# Nanobody designs against mouse progesterone receptor membrane component 2

The target is the cytochrome b5 heme-binding domain of mouse membrane-associated progesterone receptor component 2. The site spans helices and loops bearing aromatic, aliphatic and charged side chains.

Target sequence: DFSLEQLRQYDGARTPRILLAVNGKVFDVTKGSKFYGPAGPYGIFAGRDASRGLATFCLDKDALRDEYDDLSDLNAVQMESVREWEMQFKEKYDYVGRLL

Starting nanobody (VHH): QVQLQESGGGLVQAGGSLRLSCAASGGSFNLNDLAWFRQAPGKAREFAAGIKQLEREYDYEDSVKGRFTISRDNAKNTMYLQMNSLKPEDTAVYYCAADKELDDNPLSDPSNYAYWGKGTQVTVSS

Predicted complex (target, then binder):
Amino acid sequence: DFSLEQLRQYDGARTPRILLAVNGKVFDVTKGSKFYGPAGPYGIFAGRDASRGLATFCLDKDALRDEYDDLSDLNAVQMESVREWEMQFKEKYDYVGRLL
Amino acid sequence: QVQLQESGGGLVQAGGSLRLSCAASGGSFNLNDLAWFRQAPGKAREFAAGIKQLEREYDYEDSVKGRFTISRDNAKNTMYLQMNSLKPEDTAVYYCAADKELDDNPLSDPSNYAYWGKGTQVTVSS
Repeated sequence: DFSLEQLRQYDGARTPRILLAVNGKVFDVTKGSKFYGPAGPYGIFAGRDASRGLATFCLDKDALRDEYDDLSDLNAVQMESVREWEMQFKEKYDYVGRLL
Repeated sequence: QVQLQESGGGLVQAGGSLRLSCAASGGSFNLNDLAWFRQAPGKAREFAAGIKQLEREYDYEDSVKGRFTISRDNAKNTMYLQMNSLKPEDTAVYYCAADKELDDNPLSDPSNYAYWGKGTQVTVSS
């Protein structure tokens, strides 16, 4: 399991390994470094909880939180989107633990 | 199970406007790549407009730039194409297309879309 601070270390820049969280689950997206690495279009998610950004289709830093984000303000459509993204990541990448 | 349904086509005089809608059903709210393609009689299907939602990337075929505007309402799971200053050469069947994979495929490539609507006819009379 990973705290947000531990997760931040796995950003493909400080280490080659890239982790990100979706819906409280941490995935190893290192094989997707074309997309999630420092030069990739979704690199801002590397080492972060990506749930809010994915749910709101937003790559701004404002969609990233430095503290645990319980997503309690998302509407039903946005929460269903989070669950759909979680399933997509689960199918494509390795689950490696929970976000604390 | 994602199903796309276009509406809003019809007959319009040159210089007029139409707004096409594409509603998605089947419980997919993570459609990142969205596009409109069109096919005139006897011609190949061609890209008209597209969005990559996360990237906030918008792309338009040259002949429609400044006249067509693609937009998205995620709460309604619906995409729109506002078509202004319509010309007879805009006459075509318009298809909506969508995909949920996060990748770098071009918006203009029809082979990159997993889901397609059945099309709606737009006819622009002179």

All structures are computed, and the binding outcomes are inferred from them rather than measured. Numbering is sequential along each chain, with no antibody scheme. Changed residues belong to the binder, and the residues they touch belong to the target. Each design modifies the current lead, initially the starting nanobody, and is compared with it.

Design 1. Asn30→Tyr + Gln53→Val + Glu101→Asp. Asn30 (CDR1) packs against target Glu84 and Trp85, Gln53 (CDR2) against Phe57, and Glu101 (CDR3) forms a salt bridge with Lys92. The predicted effect is strongly negative. No reliable pose emerges, so the cause is unclear.

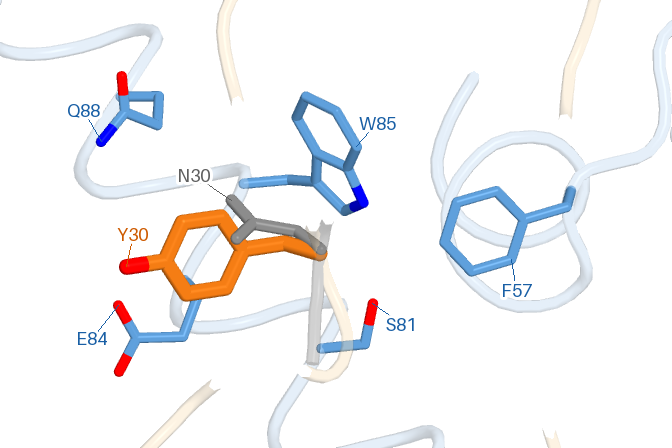
Asn30→Tyr near target Glu84, Trp85 and Gln88, with the old side chain gray, the new one orange and target residues blue. Dashes in these pictures mark polar contacts in a single prediction; only those that persist from model to model count as bonds in the text.

Design 2. Phe29→Tyr + Leu31→Phe + Arg56→Ser + Leu102→Ile. Phe29 rests on target Val77, Glu80 and Ser81, and Leu102 on Tyr42 and Trp85; Leu31 and Arg56 graze Phe57. A large predicted loss follows. The binding mode is uncertain, leaving the changes inseparable.

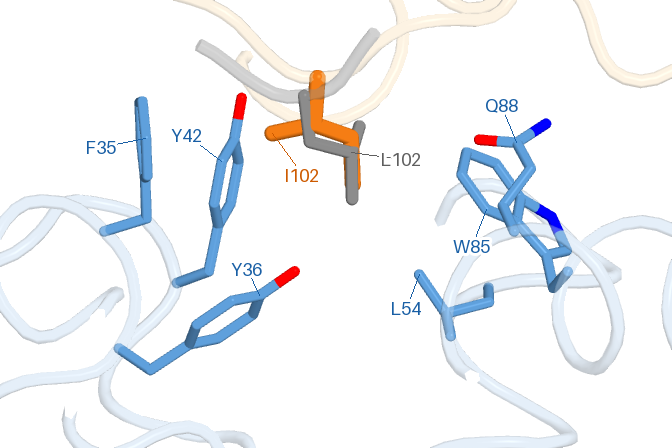
Leu102→Ile near target Tyr36, Tyr42 and Trp85.

Design 3. Ser28→Asp + Phe29→Tyr + Asn30→Lys + Glu55→Asp. The three CDR1 residues lie along the target helix bearing Glu84, while Glu55 hydrogen-bonds to Tyr42. The set is computed to be highly unfavorable, with no dependable pose. Asp28 might repel Glu84.

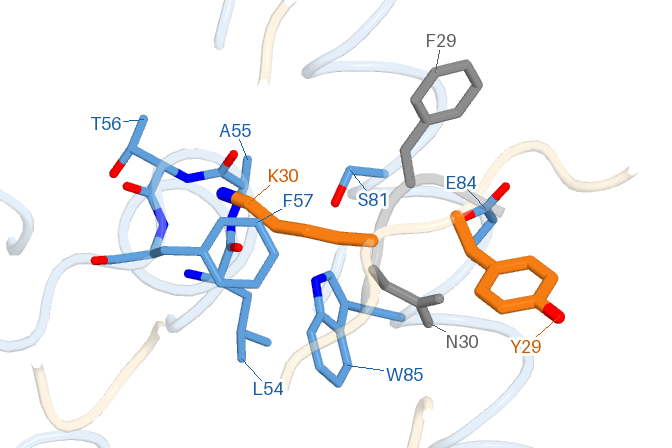
Asn30→Lys and Phe29→Tyr, overlaid on the lead's pose, near target Ser81, Glu84 and Trp85.

Design 4. Phe29→Arg. Phe29 packs against target Val77, Glu80 and Ser81, with a backbone hydrogen bond to Glu84. The change is predicted to boost binding and gives the new current lead. Arg29 keeps these contacts, adding a salt bridge to Glu80 and a backbone bond to Ser81; binder Ser28 and Asn30 also gain hydrogen bonds. Arginine probably suits this acidic helix because its stem packs while its tip supplies positive charge.

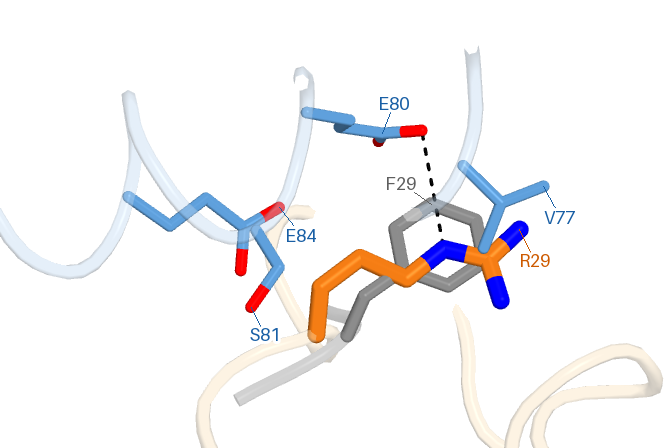
Phe29→Arg near target Val77, Glu80, Ser81 and Glu84.

Design 5. Ser28→Ala + Arg29→Gly + Asn30→Gly. All three hydrogen-bond to target Glu84 through the backbone, and Arg29 pairs with Glu80. The result is a large predicted loss. Ala28 disengages, Gly29 only skims the helix, and Gly30 bonds to Ser81 and Gln88. Lost packing, lost charge and a floppier loop plausibly contribute.

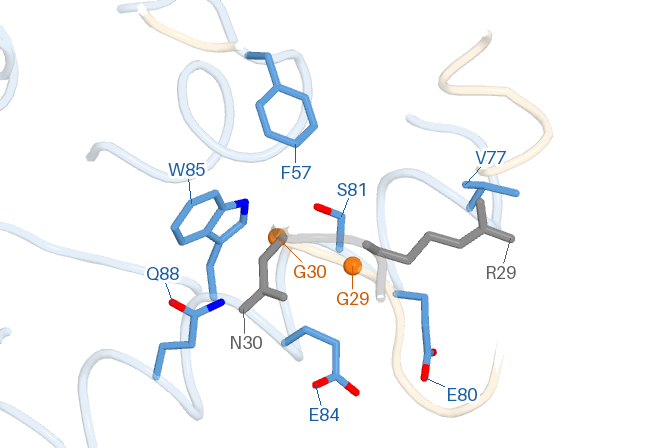
Arg29→Gly and Asn30→Gly near target Glu80, Ser81, Glu84 and Gln88.

Design 6. Ser28→Asn + Glu101→Arg + Leu102→Phe + Asp103→Asn. Ser28 bonds to target Glu84, Glu101 pairs with Lys92, and Leu102 and Asp103 meet Tyr42, with Asp103 also touching Phe35. These changes are predicted to diminish binding sharply. The pose is unresolved, though Arg101 could repel Lys92.

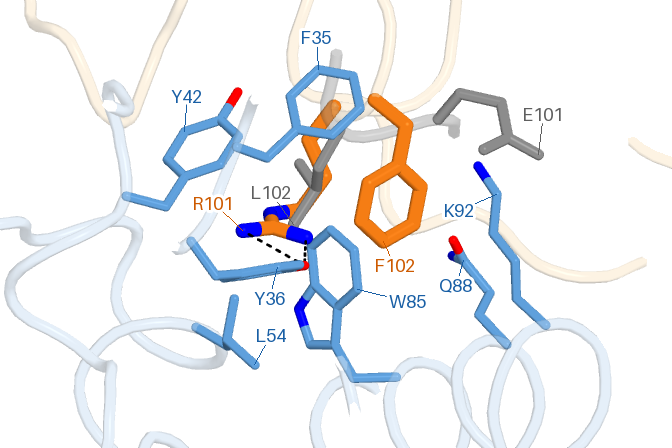
Leu102→Phe and Glu101→Arg near target Tyr42, Trp85 and Lys92.

Design 7. Gly27→Ser + Ser28→Asn + Leu31→Val + Leu102→Lys. Gly27 and Ser28 adjoin target Glu84, Leu31 brushes Phe57, and Leu102 lies against Tyr42 and Trp85. The predicted effect is strongly negative, without a credible pose. Burying lysine's charge among aromatic rings may be costly.

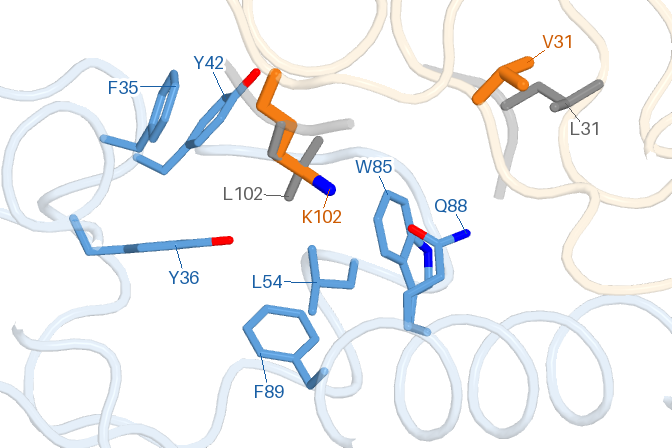
Leu102→Lys and Leu31→Val, with target Tyr36, Tyr42 and Trp85.

Design 8. Leu54→Arg + Leu102→Val + Asp103→Met. Binder Leu54 nestles among target Tyr42, Phe57, Cys58 and Leu59, while Leu102 and Asp103 cover Trp85, Tyr42 and Phe35. The combination is computed to be very unfavorable. No firm pose results, perhaps because two hydrophobic contacts are disturbed together.

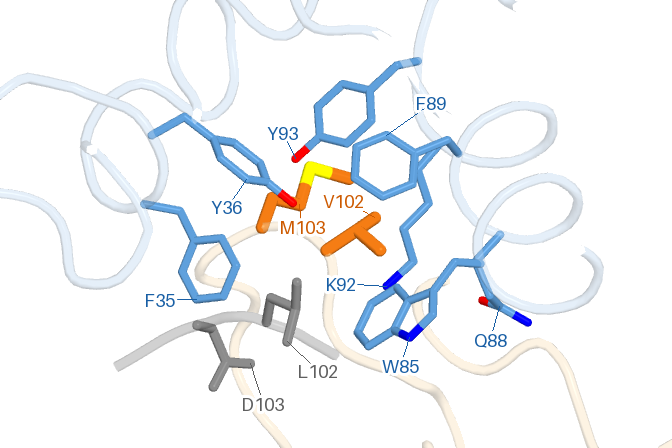
Leu102→Val and Asp103→Met near target Phe35, Tyr36 and Trp85.

Design 9. Gly27→Ser + Leu54→Arg + Arg56→Gly. Binder Leu54 occupies the hydrophobic patch around target Phe57; Gly27 lightly touches Glu84, and Arg56 skims Phe57 and Cys58. The predicted loss is large and the pose uncertain. Arg54, shared with design 8, is a plausible cause, since it brings charge to a nonpolar surface.

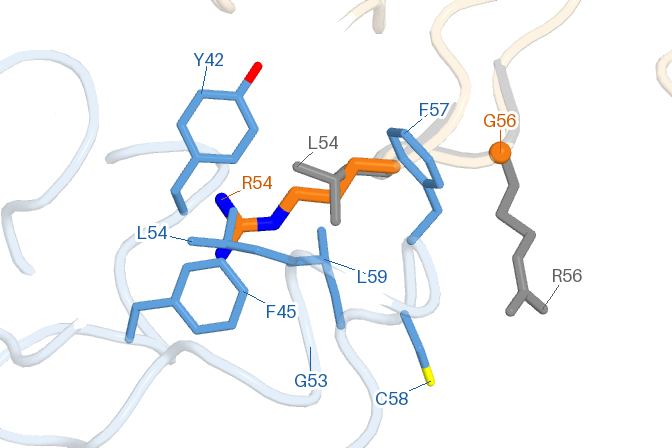
Leu54→Arg and Arg56→Gly, overlaid on the lead's pose, near target Tyr42, Phe57 and Leu59.

Design 10. Gly27→Arg + Arg29→Ser + Asn32→Ile + Leu54→Ile. Arg29 pairs with target Glu80 and binder Leu54 fills the Phe57 patch, whereas Gly27 and Asn32 make marginal contact. The set is predicted to diminish binding greatly. Ile32 packs against Phe57 and Trp85, but Ser29 loses Val77 and the salt bridge, and Ile54 loses Cys58. The added packing apparently cannot compensate.

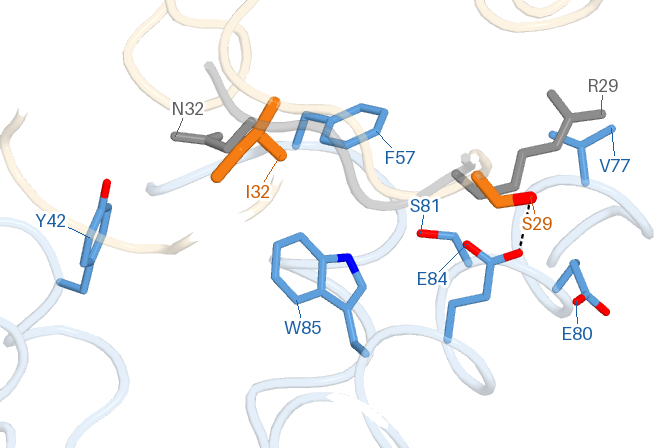
Arg29→Ser and Asn32→Ile near target Phe57, Glu80, Glu84 and Trp85.

Design 11. Arg29→Lys + Asn30→Leu + Gln53→Trp. Arg29 pairs with target Glu80, Asn30 bonds to Glu84 and Gln88, and Gln53 touches Phe57. The predicted effect is strongly negative. No trustworthy pose remains although position 29 stays positive; the added bulk at 30 or 53 may interfere.

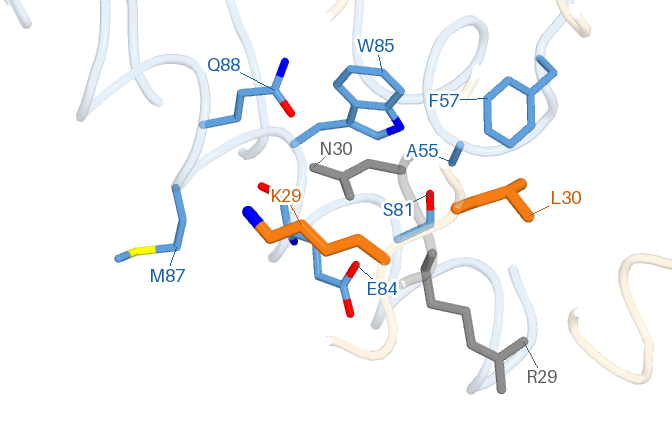
Arg29→Lys and Asn30→Leu, overlaid on the lead's pose, near target Ser81, Glu84 and Trp85.

Design 12. Gly27→Lys + Asn32→Leu + Leu102→Trp. Gly27 grazes target Glu84, Asn32 grazes Tyr42, Phe57 and Trp85, and Leu102 packs against Tyr42 and Trp85. A large predicted loss results. Leu32 packs against Phe57 and Trp85, while Trp102 trades Trp85 for Phe35 and Pro41. Binder Asn30 loses its Glu84 bond, suggesting that the larger side chains shift the fit.

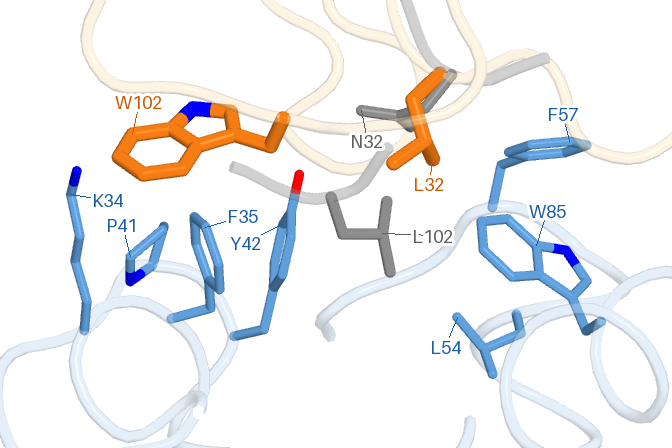
Leu102→Trp and Asn32→Leu near target Phe35, Pro41, Tyr42 and Trp85.

Design 13. Asn30→Ser + Glu55→Leu + Glu101→Tyr + Ala114→Asp. Asn30 contacts target Glu84, Trp85 and Gln88, Glu55 bonds to Tyr42, Glu101 pairs with Lys92, and Ala114 has no stable contact. The set is computed to be favorable and becomes the current lead. Ser30 makes backbone bonds to Glu84 and Gln88, Leu55 packs against Pro41 and Tyr42, and Tyr101 lies along Gln88 and Lys92, bonding to Glu91. Asp114 stays clear, and binder Lys100 gains a salt bridge to Glu91. Broader packing may help, but no change is isolated.

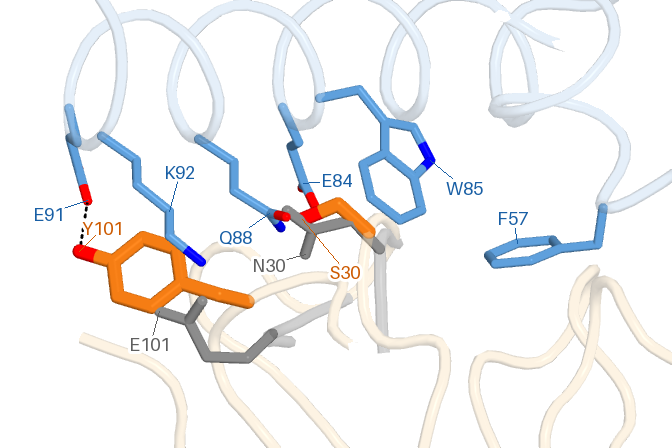
Asn30→Ser and Glu101→Tyr near target Glu84, Gln88, Glu91 and Lys92.

Design 14. Ser28→Ala + Leu31→Ile + Asp33→Thr. Ser28 has a backbone bond to target Glu84, while Leu31 brushes Phe57 and Asp33 brushes Tyr42. The predicted effect is positive, making this the current lead. None of the new residues makes more than glancing contact, though binder Asp103 regains a backbone bond to Tyr42. The contacts do not readily explain the gain.

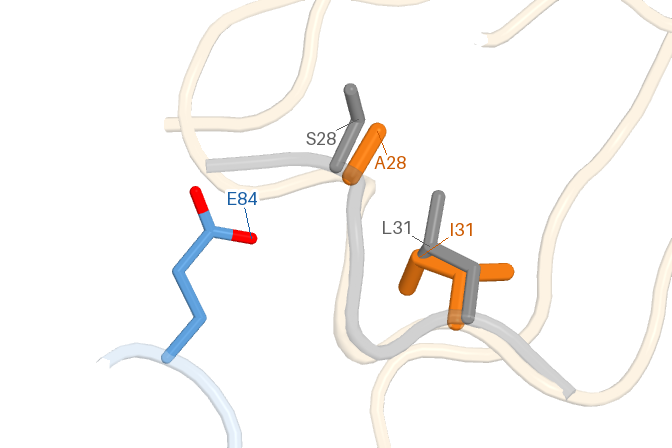
Ser28→Ala and Leu31→Ile, with target Glu84.

Design 15. Ser30→Thr. Ser30 packs against target Glu84 and Trp85, with backbone bonds to Glu84 and Gln88. The change is predicted to diminish binding. Thr30 keeps the packing and a hydrogen bond to Gln88 but loses both backbone bonds. Binder Arg29 gains a salt bridge to Glu84 yet loses Val77 and its Ser81 bond. The extra methyl group probably nudges the loop out of position.

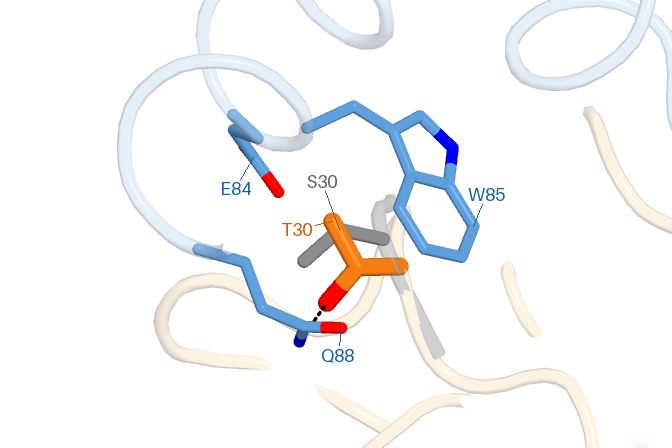
Ser30→Thr near target Glu84, Trp85 and Gln88.

Design 16. Asn32→Asp + Leu54→Arg + Leu55→Arg + Asp103→Gly. All four contact target Tyr42, and the leucines also cover Pro41 and the Phe57 patch. The outcome is computed to be highly unfavorable, with no settled pose. Two arginines likely suit this hydrophobic surface poorly.

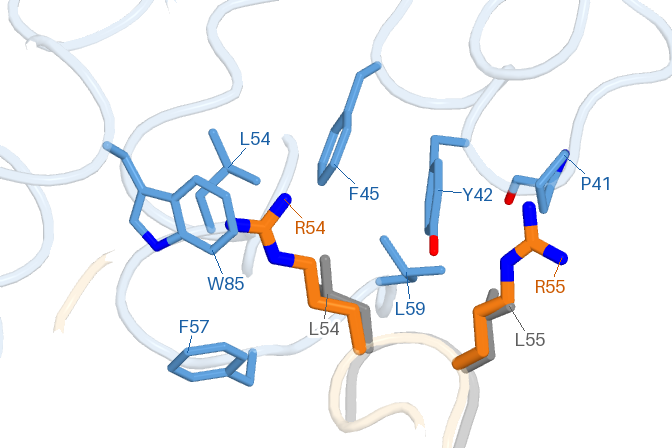
Leu54→Arg and Leu55→Arg, overlaid on the lead's pose, near target Pro41, Tyr42 and Phe57.

Design 17. Arg29→Leu + Ser30→Asn + Ile31→Leu + Tyr101→Glu. Arg29 and Ser30 grip the helix around target Glu84, Ile31 grazes Phe57 and Trp85, and Tyr101 spans Gln88, Glu91 and Lys92. There is a predicted loss. Leu29 preserves the packing without the salt bridge, and Asn30 lacks serine's backbone bonds. Glu101 pairs with Lys92, but binder Tyr101's packing and Lys100's salt bridge to Glu91 disappear. These losses probably add up.

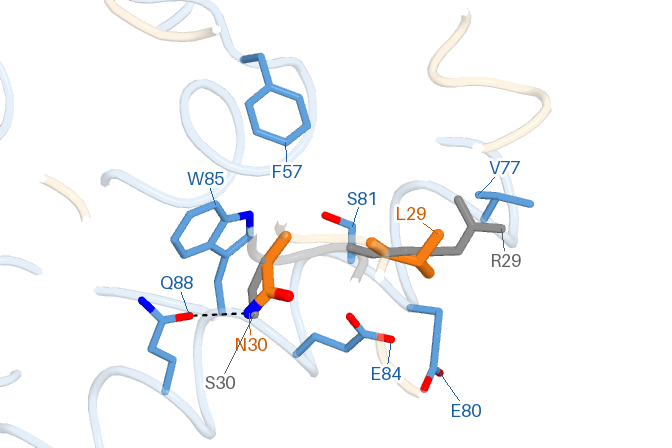
Arg29→Leu and Ser30→Asn near target Val77, Glu80, Glu84 and Gln88.

Design 18. Asp103→Gly. Asp103 packs against target Phe35 and makes a backbone bond to Tyr42. The predicted effect is neutral, and the current lead stands. Gly103 keeps the bond and loses the packing, suggesting that this side chain contributes little.

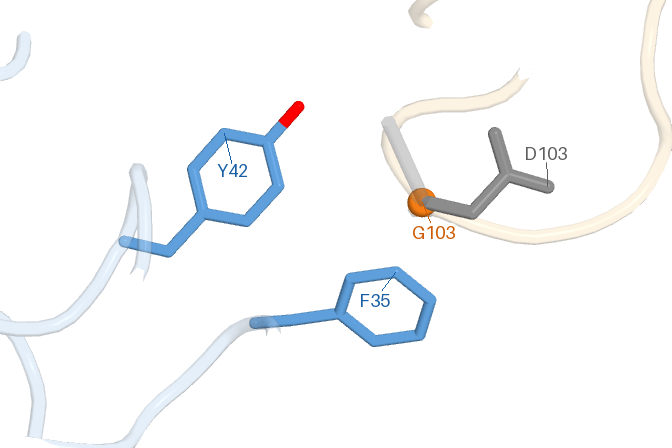
Asp103→Gly near target Phe35 and Tyr42.

Design 19. Ser30→Phe + Leu54→Tyr + Asp103→Tyr. Ser30 sits against target Glu84 and Trp85, binder Leu54 in the Phe57 patch, and Asp103 against Phe35. The changes are predicted to diminish binding severely. Tyr54 reaches target Leu54 and Trp85 but leaves Tyr42 and Cys58, and Tyr103 adds Lys92. Phe30 makes no lasting contact and binder Arg29 loses Val77, suggesting that the ring displaces CDR1.

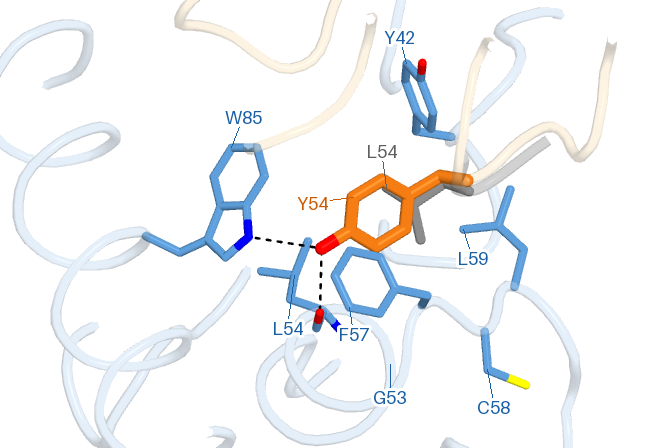
Leu54→Tyr near target Tyr42, Leu54, Phe57 and Trp85.

Design 14 is the best overall, carrying the changes from designs 4, 13 and 14. It shows a large predicted gain over the start, and its interface is modelled with confidence.

Final sequence: QVQLQESGGGLVQAGGSLRLSCAASGGARSINTLAWFRQAPGKAREFAAGIKQLLREYDYEDSVKGRFTISRDNAKNTMYLQMNSLKPEDTAVYYCAADKYLDDNPLSDPSNYDYWGKGTQVTVSS

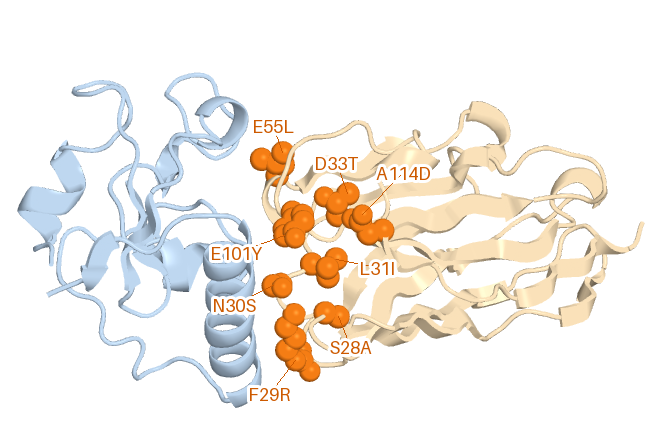
The final complex, with the target pale blue, the binder pale orange and side chains that differ from the start as orange spheres.

The predictions favor a long, positively charged arginine at binder position 29, against target Val77, Glu80 and Glu84, and a small serine at 30, whose backbone bonds to Glu84 and Gln88. Single changes support both choices. Evidence from combined changes favors leucines at 54, 55 and 102 over the hydrophobic surface of target Pro41, Tyr42, Phe57, Leu59 and Trp85, and tyrosine at 101 along Gln88, Glu91 and Lys92, with binder Lys100 pairing with Glu91. Position 103 appears to act mainly through its backbone. The predictions disfavor glycine or serine at 29, branched or bulky residues at 30, arginine at 54 and every replacement tried for Leu102, although most of these were tested only alongside other changes.